# Reading a nanobody's interface with a methyltransferase DNA-binding domain

The target is a gammaproteobacterial protein containing a methylated-DNA-[protein]-cysteine S-methyltransferase DNA-binding domain. Its binding site spans helices and loops, mixing nonpolar and charged side chains.

Target sequence: MNPEFREAVYQIIAAIPPGKVSSYGAVARQAGFPHHARFVGRLMSQLPEDTRLPWHRVLRSDRHIALVGTPAGQIQIQRLRDENIPVINDRVPKPYFLVPQ

Starting nanobody: DVQLVESGGGLVQAGGSLRLSCAASGFTSSNGLMYWGRQAPGKGREWVSGITIREGVHAYASSVKGRFTISRDNAKNTLYLQMNNLKPEDTALYYCAKGPFVVGDPSDLDEYAYWGQGTQVTVSS

Numbering is sequential along each chain rather than by an antibody scheme. Every structure and effect here comes from computational prediction, not measurement. Each design edits the best design so far, and only improvements carry forward.

## CDR3 and CDR1

Q: Does editing binder Pro106 to Gln push predicted affinity up or down?

A: Down. In CDR3, Pro106 rests against target Ala66 and Leu67, whereas the Gln design cannot be placed reliably. Proline's rigid, nonpolar ring may help shape the loop.

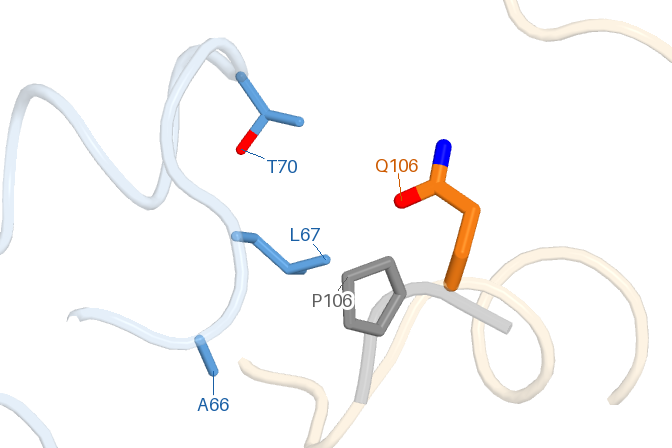
Pro106 to Gln, with the old side chain gray, the new one orange, and target Ala66, Leu67 and Thr70 blue. Only one of the repeated predictions is pictured each time, with dashes for its possible hydrogen bonds; the text follows the consensus of the predictions, so the two can differ.

Q: Does binder Leu33 to Ile weaken predicted binding?

A: Yes, it does. Both CDR1 side chains touch target Pro71, but binder Thr52 and Val57 now lose that proline, and binder Phe101 loses target Ala72. Branching nearer the backbone may disturb the surrounding fit.

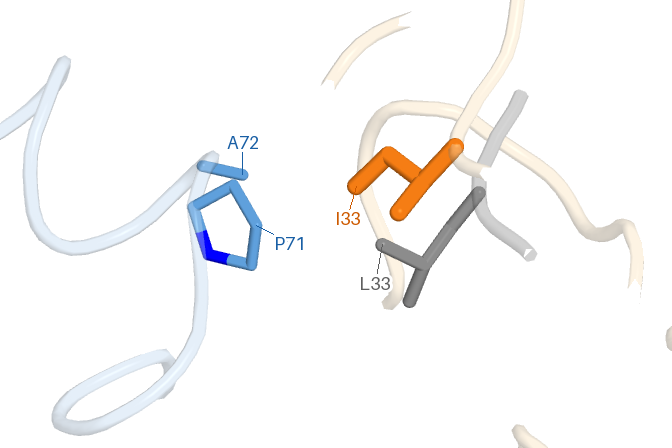
Leu33 to Ile beside target Pro71 and Ala72.

Q: Should I expect binder Asn31 to His to leave binding intact, or change it?

A: Expect it to stay intact. Histidine keeps this CDR1 position against target Pro48 and Glu49, and binder Trp47 loses target Gly69 at no evident cost. Asn31 stays.

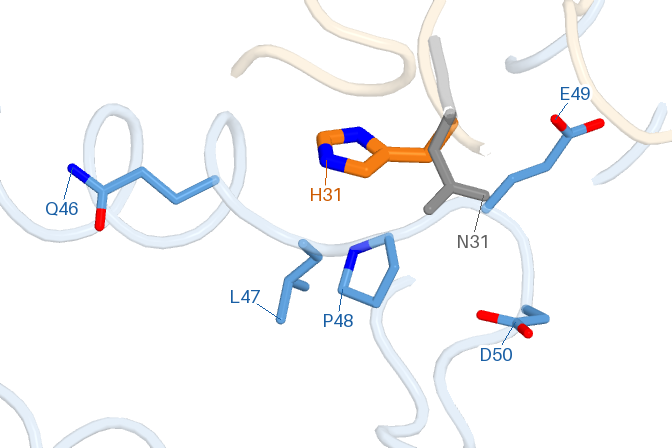
Asn31 to His near target Pro48, Glu49 and Asp50.

## The middle of CDR3

Q: Which way does binder Val102 to Asp move predicted affinity?

A: Sharply down. Valine nestles against target Met44, Trp55 and Leu67, while aspartate leaves the binding arrangement uncertain. Burying a charge among those nonpolar groups is probably costly.

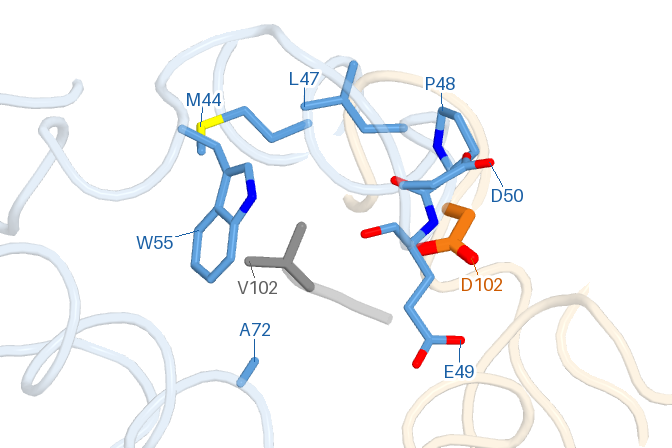
Val102 to Asp, laid onto the earlier pose, near target Met44, Glu49 and Trp55.

Q: Does binder Val103 to Ile weaken modelled binding?

A: Yes. Valine lies against target Leu67, and the isoleucine design has no dependable placement. Both are hydrophobic, so the extra carbon may simply lack room.

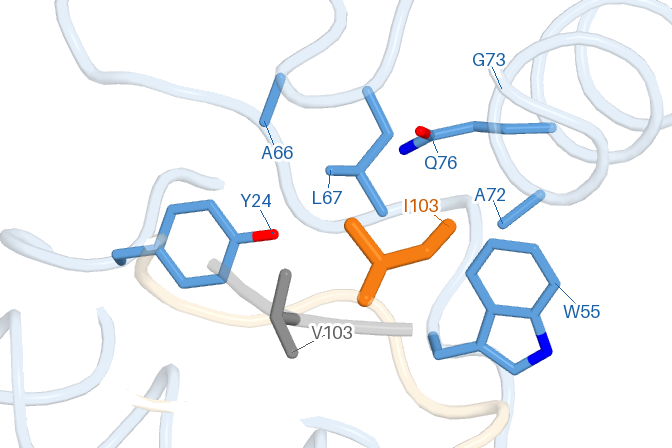
Val103 to Ile, laid onto the earlier pose, near target Trp55, Ala66 and Leu67.

Q: Would binder Val103 to Pro preserve predicted binding, or change it?

A: Change it, much for the worse. Valine's contact with target Leu67 gives way to an uncertain complex. Proline restricts the backbone and removes its amide hydrogen, which could distort CDR3.

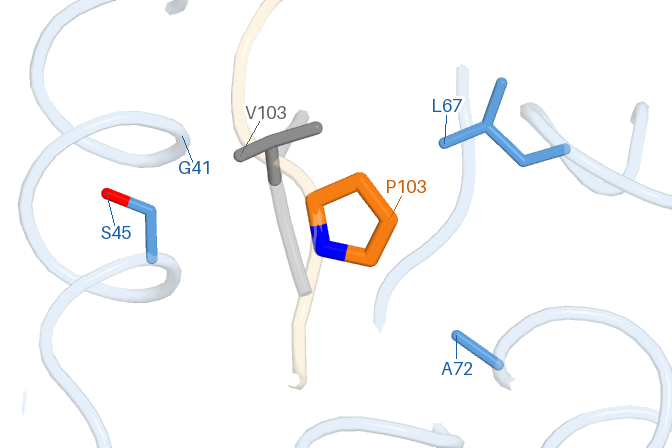
Val103 to Pro near target Ser45, Leu67 and Ala72.

Q: In your view, does binder Phe101 to His raise or lower predicted affinity?

A: It lowers it greatly. The phenyl ring meets target Glu49, Trp55, Ala72 and Ile75. Histidine yields no trustworthy pose, perhaps because its smaller, polar ring suits this largely nonpolar patch poorly.

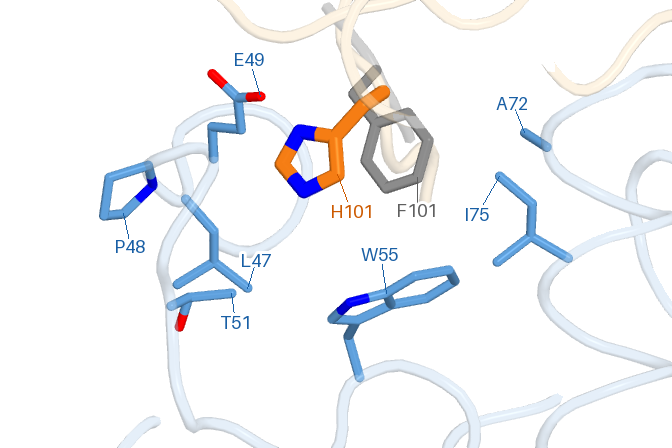
Phe101 to His among target Glu49, Trp55, Ala72 and Ile75.

## CDR2 and CDR1

Q: Does binder Val57 to Ile weaken computed binding?

A: Yes, severely. In CDR2, valine touches target Pro71 and Ile75, while the isoleucine design cannot be positioned with confidence. These contacts do not explain so large an effect.

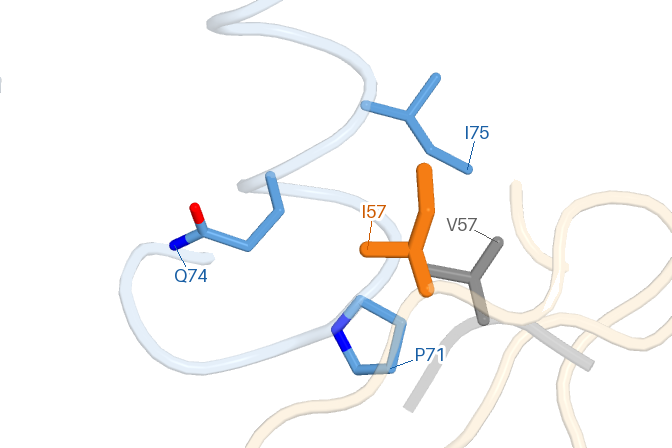
Val57 to Ile beside target Pro71, Gln74 and Ile75.

Q: Should I expect binder Asn31 to Asp to change binding?

A: Yes, for the better in the prediction. Aspartate still touches target Pro48 and Glu49 and adds a hydrogen bond to the Glu49 backbone, while binder Trp47 gains one to the backbone of target Gly69. These may outweigh repulsion from target Glu49 and Asp50. Asp31 carries forward.

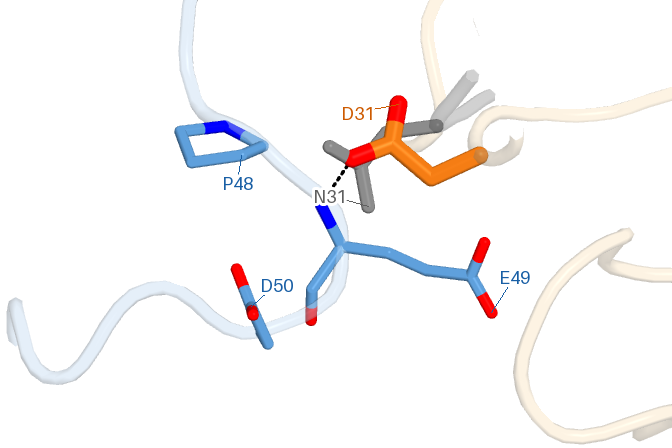
Asn31 to Asp beside target Pro48, Glu49 and Asp50.

Q: Does binder Arg54 to Leu push predicted affinity up or down?

A: Up. This CDR2 position gives up a salt bridge to target Asp50, but keeps its backbone hydrogen bond to target Glu49 and its packing against both. Salt bridges can be worth little when water competes, though the contacts alone do not explain the gain. Leu54 is kept.

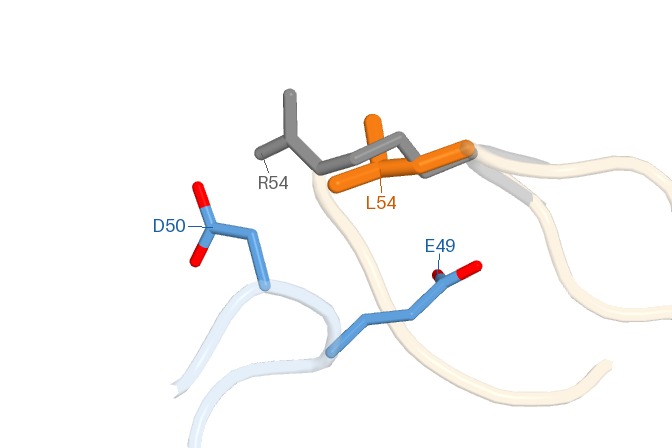
Arg54 to Leu beside target Glu49 and Asp50.

## Charge in CDR3

Q: Does binder Asp105 to Arg weaken predicted binding?

A: Yes, greatly. Asp105 forms a salt bridge with target Arg60 in the starting design, though it has no consistent partner in the best design so far. Arginine leaves the pose unsettled, possibly through repulsion from Arg60 or a changed loop shape.

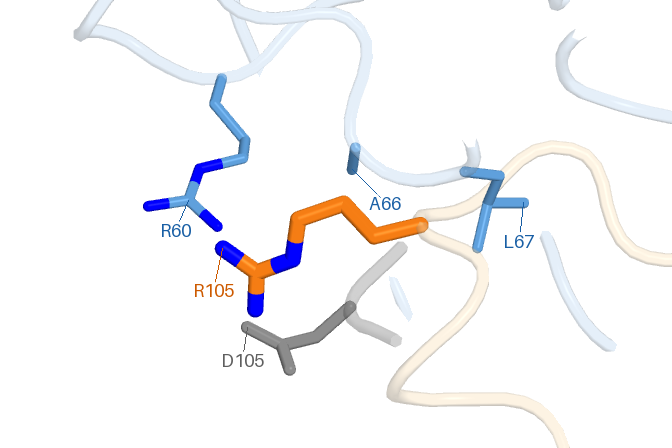
Asp105 to Arg, laid onto the earlier pose, near target Arg60, Ala66 and Leu67.

## Along CDR2

Q: Would binder Ile53 to Leu leave modelled binding intact, or change it?

A: Change it, for the better. Ile53 makes a backbone hydrogen bond to target Glu49, which leucine only grazes. However, binder Thr52 and Glu55 now lean on Glu49, while binder Asp31 stops packing there and no longer sits close to the charges of target Glu49 and Asp50. The benefit may therefore come through neighbors. Leu53 carries forward.

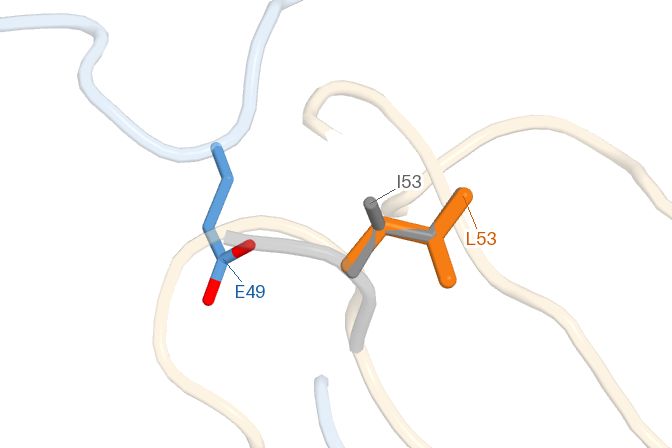
Ile53 to Leu beside target Glu49.

Q: Which way does binder Glu55 to Arg move predicted affinity?

A: Neither direction, it seems. Arginine keeps the packing and backbone hydrogen bond with target Glu49, adds a bond to that residue's backbone, and reaches target Asp50. It also approaches target Arg79, whose like charge may cancel those gains. Glu55 stays.

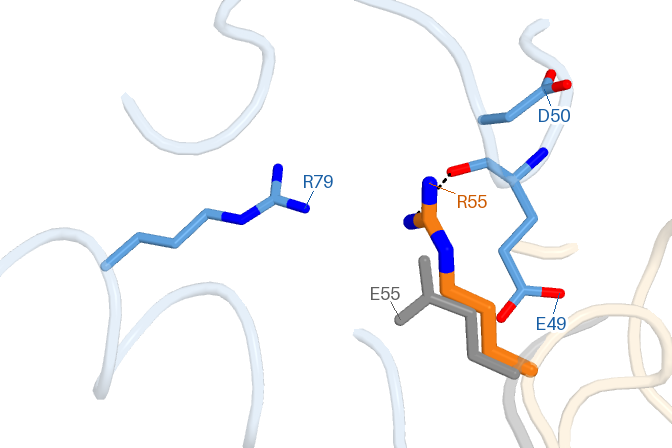
Glu55 to Arg near target Glu49, Asp50 and Arg79.

Q: With Asp31, Leu53 and Leu54 now in the binder, does Val57 to Ile weaken binding?

A: No, predicted binding looks unaffected. Isoleucine retains target Ile75 but loses Pro71. Its earlier penalty apparently depends on the surrounding sequence. With nothing gained, Val57 stays.

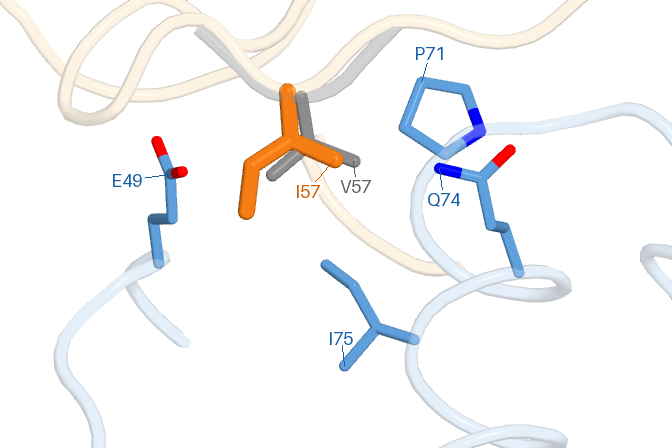
Val57 to Ile near target Glu49, Pro71, Gln74 and Ile75.

## CDR1 and the target's prolines

Q: Should I expect binder Leu33 to Val to preserve binding, or change it?

A: Expect a large change for the worse. Leucine reaches target Pro71, whereas valine makes no lasting contact. Binder Trp47 also loses Pro71 and its hydrogen bond to target Gly69, and binder Val102 trades target Ala72 for Met44. Valine branches early, like isoleucine, and is shorter, which may explain its greater cost.

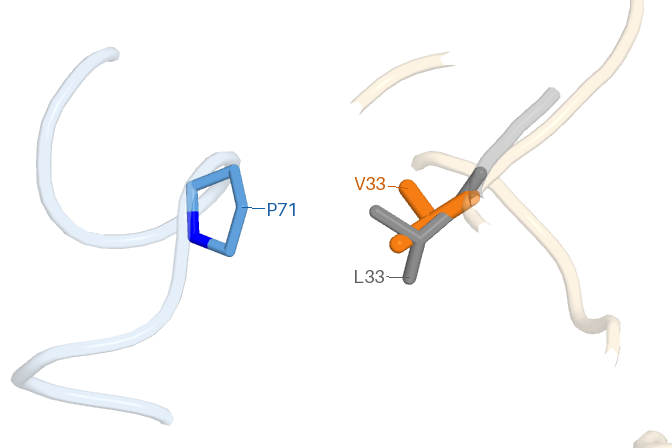
Leu33 to Val beside target Pro71.

Q: Does binder Asp31 to Val push computed affinity up or down?

A: Down. Both side chains touch target Pro48, so the contacts offer no explanation. Considered alongside asparagine and histidine, the result suggests that a polar residue may suit this position.

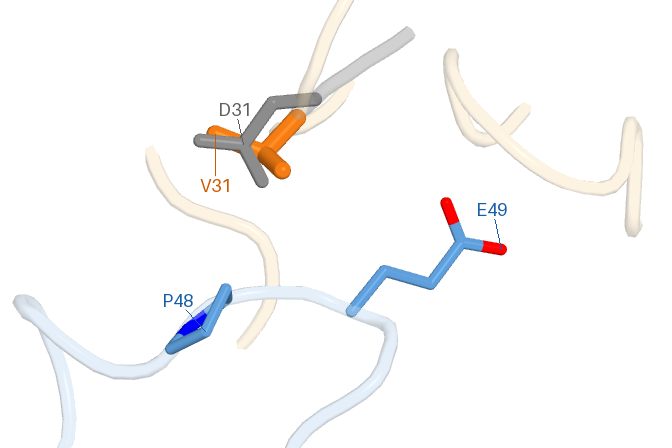
Asp31 to Val beside target Pro48 and Glu49.

## The whole interface

The best design overall combines Asn31 to Asp, Arg54 to Leu and Ile53 to Leu. It is predicted to bind far better than the starting design, with a confidently modelled interface.

Final sequence: DVQLVESGGGLVQAGGSLRLSCAASGFTSSDGLMYWGRQAPGKGREWVSGITLLEGVHAYASSVKGRFTISRDNAKNTLYLQMNNLKPEDTALYYCAKGPFVVGDPSDLDEYAYWGQGTQVTVSS

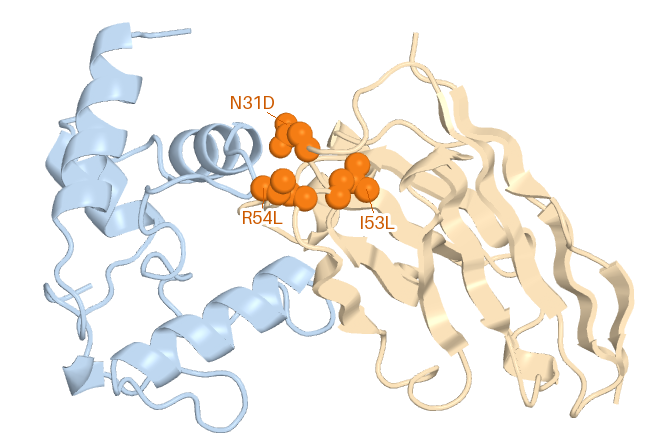
The whole final complex, with the target pale blue, the binder pale orange, and side chains that differ from the start as orange spheres.

The predictions favor a closely fitted, nonpolar CDR3. Binder Phe101 supplies an aromatic ring against target Glu49, Trp55 and Ile75, and binder Val102 a small hydrophobic group against target Trp55 and Ala72. Binder Val103 and Pro106 cover target Leu67.

Around target Pro71, they favor leucine's reach at binder position 33, accompanied by Val57 and framework Trp47. Target Glu49 takes hydrogen bonds from binder Thr52 and the backbone at positions 54 and 55. Nearby, the binder does best with leucine at 53 and 54 and aspartate at 31.

The predictions argue against polar or charged replacements in CDR3's nonpolar contacts, extra bulk or proline at binder position 103, arginine at 105, valine at 31, and early-branching side chains at 33. Isoleucine at 57 is at best neutral.